# Side-chain replacements in a nanobody against a DUF4347 protein

The target was a DUF4347 domain-containing protein from Cyanophyceae, possibly a single domain of it.

Target sequence: MIALDTQEVASDATTLASYTLVVIDTAVEDYPFLVDGVVQGATVLVLDRDRDGIEQTSQAILDLGCNVTSLHLVAHGSPGCLHLGNTELSLQTIESYSLHLTSWFLPSWFYASQNSVIPTLYLYSCCAVSGEAGAELMHRLHDLTGARVAASTVPLGAVDQVNNWELNAVIATRSTDAFTPQLPFLADTLANYAGVLV

Starting nanobody, numbered sequentially along the chain: QVQLQESGGGLVQPGGSLRLSCAASGRIYNIVAASWFRQAPGKEREFVAVALTLGGKTFYADSVQGRFTVSRDDAKNTVYLQMNSLKPEDTAVYYCAIRGAYRGGEQYPYWGQGTQVTVSS

Predicted structure:
Amino acid sequence: MIALDTQEVASDATTLASYTLVVIDTAVEDYPFLVDGVVQGATVLVLDRDRDGIEQTSQAILDLGCNVTSLHLVAHGSPGCLHLGNTELSLQTIESYSLHLTSWFLPSWFYASQNSVIPTLYLYSCCAVSGEAGAELMHRLHDLTGARVAASTVPLGAVDQVNNWELNAVIATRSTDAFTPQLPFLADTLANYAGVLV
Amino acid sequence: QVQLQESGGGLVQPGGSLRLSCAASGRIYNIVAASWFRQAPGKEREFVAVALTLGGKTFYADSVQGRFTVSRDDAKNTVYLQMNSLKPEDTAVYYCAIRGAYRGGEQYPYWGQGTQVTVSS
Repeated sequence: MIALDTQEVASDATTLASYTLVVIDTAVEDYPFLVDGVVQGATVLVLDRDRDGIEQTSQAILDLGCNVTSLHLVAHGSPGCLHLGNTELSLQTIESYSLHLTSWFLPSWFYASQNSVIPTLYLYSCCAVSGEAGAELMHRLHDLTGARVAASTVPLGAVDQVNNWELNAVIATRSTDAFTPQLPFLADTLANYAGVLV
Repeated sequence: QVQLQESGGGLVQPGGSLRLSCAASGRIYNIVAASWFRQAPGKEREFVAVALTLGGKTFYADSVQGRFTVSRDDAKNTVYLQMNSLKPEDTAVYYCAIRGAYRGGEQYPYWGQGTQVTVSS
């Protein structure tokens, strides 16, 4: 007797996933578990910890034909500071990355306005967006990328009694209409990830 | 105040070619992107092509892919659009735009006044 193991894949998420880049820093606990749980169609970049994470992200976007509308930065941070490979994205460094950040969504922004798709940058570090420095970092990222910026004010992952993946902090210019984050991970991965993103 | 001026438009037969130029009246530092847009009568302005500084990459609207080539000469503050195999549907006013790396100031965006391209037999 052959048992068929069928995993349900969200068909609408597959279409959106083709414009999705998931960037995962290797300091994230059990990051291979998250890598294995990325939805079909999305591109995964595991950062080389010895190289600049912003430069690696930019190269991946270029290699995808600058058609990324959903960019997920899965990394740890500290107040006002996101850790990506061998660099930090913070108020102190952000101006030196202005060429990179302003380029990330530029072609897709022209296309997205025609298709009602709002380019979105997802930050998975609550520490990076904490406090006055963190709030300013989110605003600077919004200003430079032109993208909606979504993040959480509390840790993501295995927090307390349930896995929390709620993105409750959003900065956008054009739309305050219902925003339902489309996270690029399988439901089983979200439910069973044992680490915490700070 | 930097101003952009397009030139090279005109009347051309289907299958013909034109080269558009866009010159800036002064230097624009830290260019991120040099772009072309067009607007046909009764239609919204649409993206045509972009030349990014990052990676030296160029991107095109599907309708012009393989027929148009965008380029730039940053030393001359000039942007070009080589248009080959022109079709009647390419008839429009063409605009150039240049984007700098900084936001929150007077550096974004720079736009030209447009040049007419007419493709007709």

Every structure and effect described here came from computational prediction, and none was measured.

1. With A101L in place, the binder's hold on the target was predicted to tighten. The alanine, in CDR3, had only grazed the target's helical residues S98 and T102, whereas leucine packed against both. The longer side chain probably filled space that a methyl group could not. The binder's F59 also picked up a contact with target L62, and this design became the baseline.

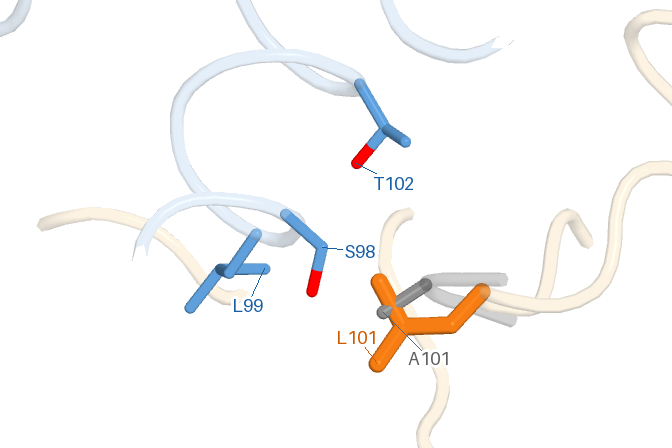
A101L beside target S98, L99 and T102, with the old side chain in gray, the new one in orange and target residues in blue. The close-ups each come from a single predicted structure, whose polar contacts are dashed; the description keeps to bonds found in a majority of the models.

2. In the model, F59I appeared to leave the binder no better or worse at binding. The CDR2 phenylalanine had rested on target L62 and the loop residues G65 and C66. Isoleucine kept C66 and reached target P107, while binder A33 and R99 gained contacts with target L106 and T102, respectively. These gains may have offset the losses. The baseline kept F59.

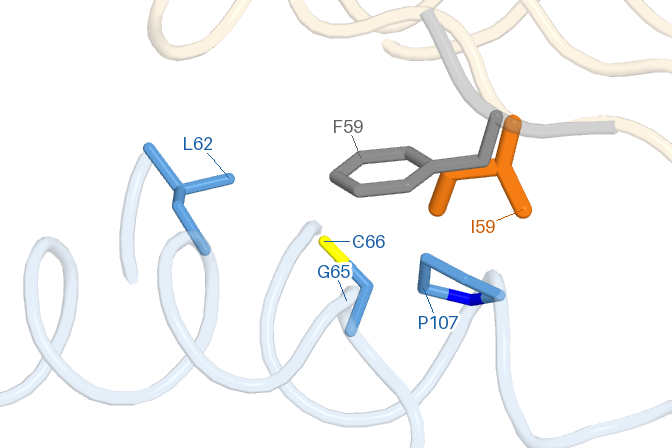
F59I with target L62, G65, C66 and P107.

3. The predicted effect of K57R+P109L on binding was favorable. In CDR2, lysine had simply leaned on target L62. Arginine kept that contact, hydrogen-bonded to the L62 backbone and formed a salt bridge with target D63, as suits a guanidinium group with several donors. Binder position 109, in CDR3, had no steady contact before or after. The pose also shifted: binder Q107 and Y108 left target L106, and Q107 engaged target T102 and the D143 backbone. Arginine's new bonds offered a plausible explanation, but neither replacement was tested alone. Both entered the baseline.

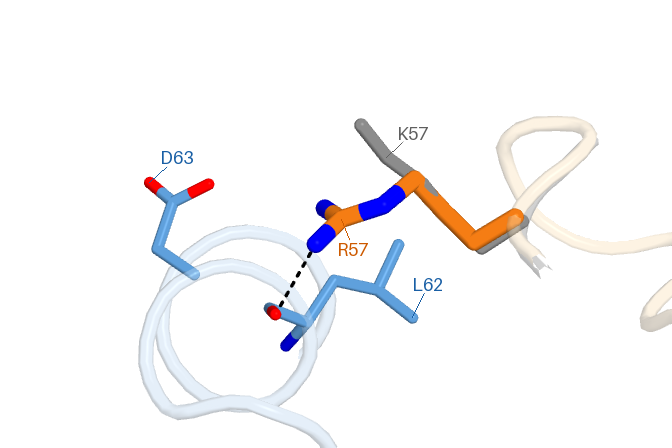
K57R with target L62 and D63.

4. With F59T, the modelled association seemed to deteriorate. Threonine made no steady contact where the ring had covered target L62, G65 and C66, and binder R57 lost its hydrogen bond to the L62 backbone. A small, polar side chain was probably a poor fit for this patch, and the replacement was dropped.

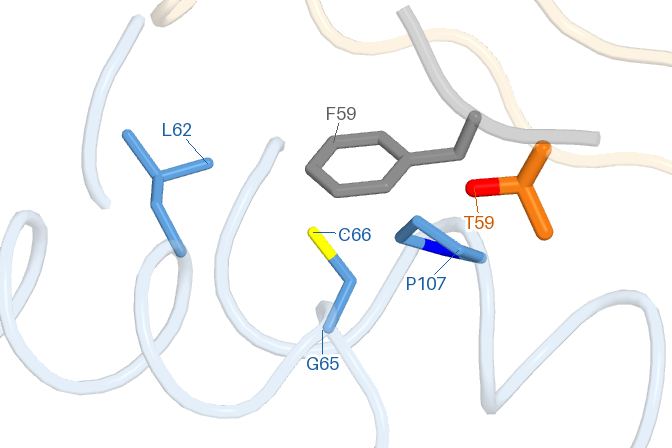
F59T with target L62, G65, C66 and P107.

5. Predicted affinity fell far below the baseline with F59N. The model could not place this binder with confidence, so there were no reliable new contacts to compare with phenylalanine's. Taken with the isoleucine and threonine results, this suggested a need for nonpolar bulk at position 59. F59 stayed.

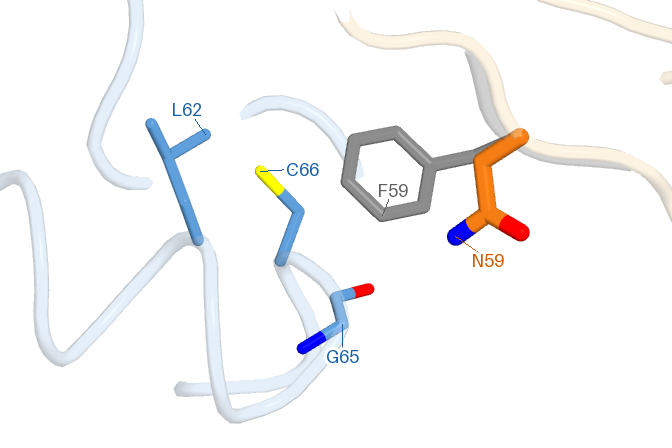
F59N, laid onto the earlier design's pose, with target L62, G65 and C66.

6. After L52V, binding was expected to be comparable. Both leucine and the shorter valine packed on target L106 from CDR2, so either aliphatic side chain seemed adequate. New contacts from binder S35 to target F110 and from binder L101 to target T102 brought no clear benefit. The baseline was unchanged.

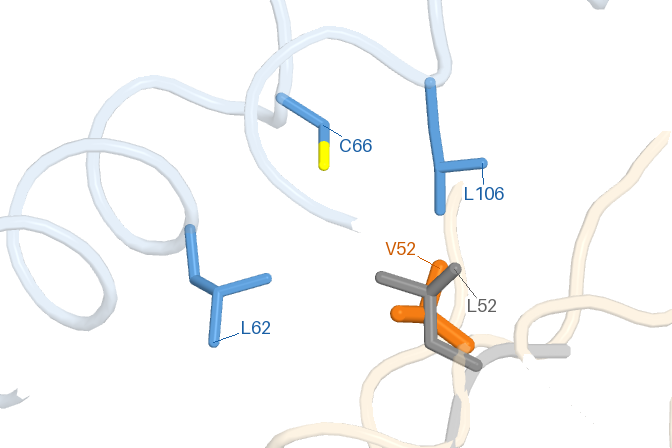
L52V with target L62, C66 and L106.

7. With Q107I, the binder's predicted grip held steady. The CDR3 glutamine had touched target T102 and hydrogen-bonded to the backbone of target D143 and L144. Isoleucine could not make those bonds, but it packed on T102 and L144. Nonpolar contact apparently compensated, and Q107 was retained.

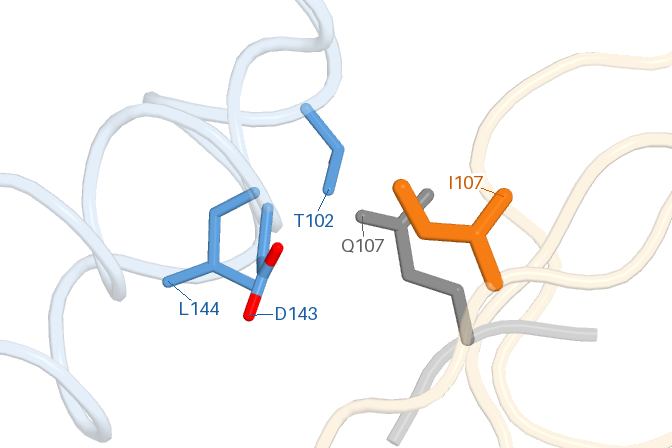
Q107I with target T102, D143 and L144.

8. G104M appeared to make the modelled binder neither stronger nor weaker. Glycine at this CDR3 position only brushed target E95, and methionine did the same. The extra bulk found no surface to settle on and was not carried forward.

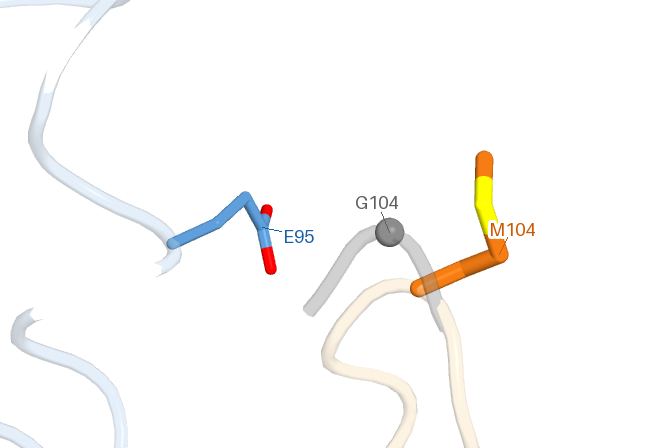
G104M with target E95.

9. The computed effect of R99L on binding was beneficial. Arginine in CDR3 had packed on target W109, while leucine touched T102, W109 and F110 together. A compact hydrocarbon probably suited this aromatic stretch of helix better than a long, charged side chain. Binder V32, A33 and F47 gained contacts with target S103, F110 and I2, respectively, although binder L54 lost S103. This design became the baseline.

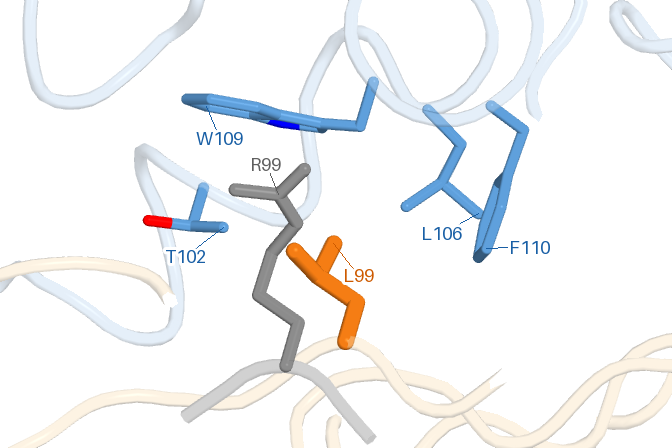
R99L with target T102, L106, W109 and F110.

10. With T53D+L99G, the predicted association deteriorated sharply. In CDR2, threonine had packed on the target's L99, which aspartate hardly reached. Glycine at binder position 99 gave up target T102, W109 and F110 and only skimmed L106. The pose moved, binder A33, F37 and F47 lost contacts, and binder E106 came close to the similarly charged target D143. Lost packing, a charge beside a leucine and repulsion could all have contributed, so neither replacement could be singled out. Both were discarded.

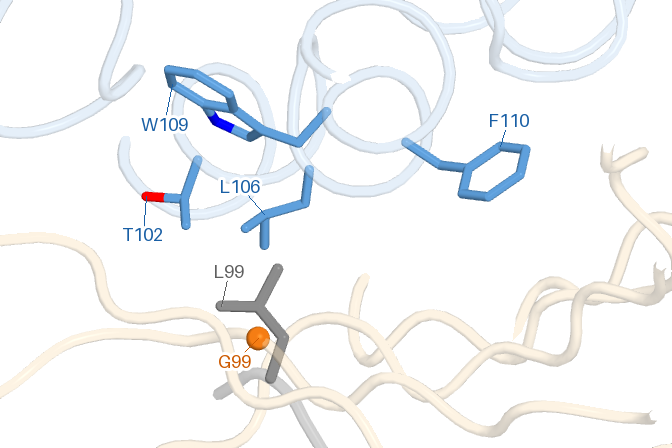
L99G with target T102, L106, W109 and F110.

11. Computed affinity dropped below the baseline with L99Y. Tyrosine packed on target L106 instead of T102, W109 and F110. As the pose shifted, binder A33 lost target F110, and framework residue F47 lost both its contact with target I2 and its backbone hydrogen bond to target Y111. The large, rigid ring seemed unable to fit where leucine had, so the binder kept L99.

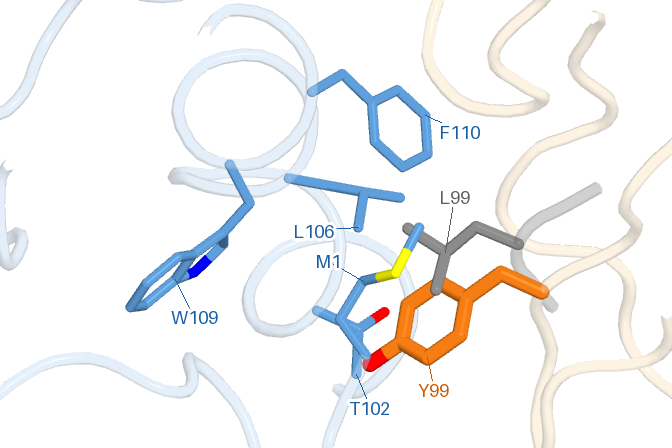
L99Y with target M1, T102, L106, W109 and F110.

12. After F59Q+L101T, binding was expected to be much poorer. Glutamine lost target L62 and made only glancing contact with G65 and C66. Threonine at 101 touched target T102 in place of S98, and binder Q107 lost its hydrogen bond to the target's D143 backbone. The result matched the earlier polar replacements at 59, though L101T may have shared responsibility. Neither was kept.

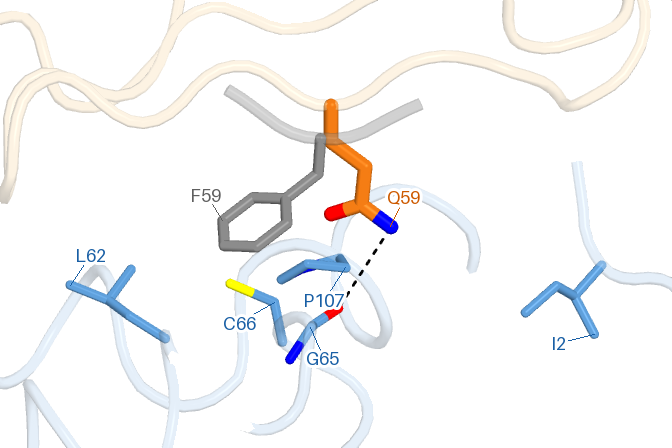
F59Q with target I2, L62, G65, C66 and P107.

13. With L54M+F59L, the binder's hold was predicted to loosen. The CDR2 leucine at 54 had packed on target L62, L99 and H100; methionine kept L62 but traded the others for S58 and S103. Leucine at 59 retained only target C66. The pose shifted, and framework residues F37 and F47 lost contacts with target Y111, with F47 also leaving I2. Since isoleucine had been tolerated at 59 in an earlier baseline, losing the ring was not necessarily the cause. The baseline stood.

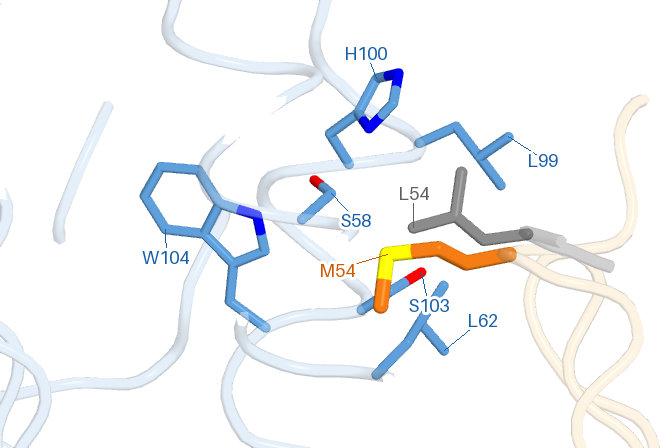
L54M with target S58, L62, L99, H100, S103 and W104.

14. In the model, L101P left the binder far worse at binding. Leucine had packed on target S98, whereas proline scarcely touched T102. Binder L99 lost its contact with target T102, and binder Q107 lost hydrogen bonds to T102 and the D143 backbone. Proline restricts the backbone and lacks an amide hydrogen, so it may have distorted CDR3 as well as shortening its reach. L101 remained.

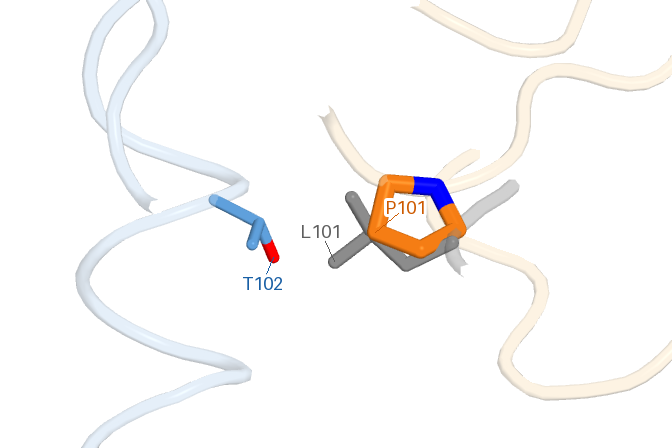
L101P with target T102, with the old binder laid onto the new pose.

15. The predicted effect of A97L on binding was unfavorable. Alanine at the base of CDR3 had packed on target F110, yet the larger leucine hardly touched it. The pose shifted: binder F47 and V50 gained contact with F110, but binder A33 lost it, F37 lost target Y111 and F47 lost target I2. Leucine probably crowded a site that was already snug, and A97 was kept.

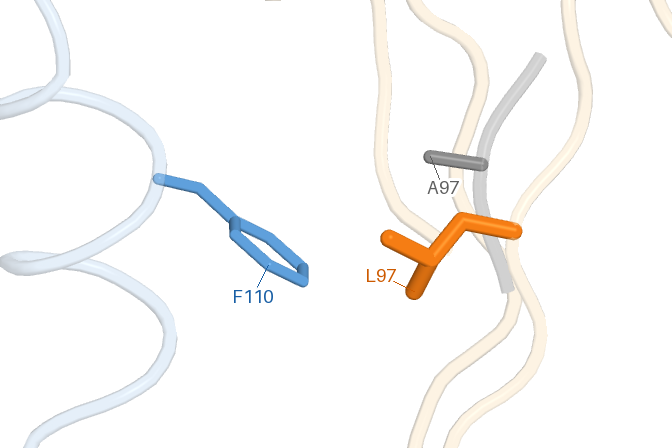
A97L with target F110.

The best design overall was the ninth, carrying K57R+R99L+A101L+P109L. It had a confidently modelled interface and was predicted to bind far better than the starting nanobody.

Final sequence: QVQLQESGGGLVQPGGSLRLSCAASGRIYNIVAASWFRQAPGKEREFVAVALTLGGRTFYADSVQGRFTVSRDDAKNTVYLQMNSLKPEDTAVYYCAILGLYRGGEQYLYWGQGTQVTVSS

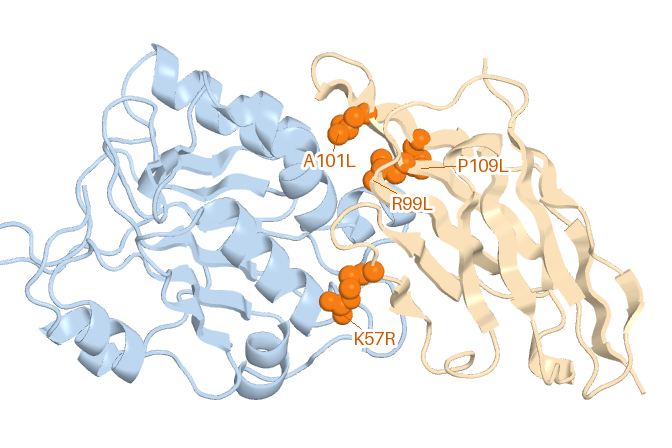
The whole final complex, with the target in pale blue, the binder in pale orange and the side chains that differ from the start as orange spheres.

For this target, the predictions favored close nonpolar packing against its helices. Target F110 was a focal point, surrounded by binder A33, F37, A97, L99, L109 and W111, while binder F47 held target I2 and Y111. Size mattered there: alanine was preferred to leucine at binder position 97, and leucine to arginine or tyrosine at 99. Leucine at 101 reached target S98, and binder V32, T53 and L54 covered target L99.

Near target L62, the predictions favored a bulky nonpolar residue at binder position 59, either phenylalanine or isoleucine. They also supported arginine at 57 beside target D63, though only in combination with P109L. Binder positions 52, 104 and 107 tolerated the alternatives tried, without gain. The predictions argued against polar side chains at 59, proline at 101, and extra bulk at 97 or 99 that disturbed the framework's contacts with target I2 and Y111.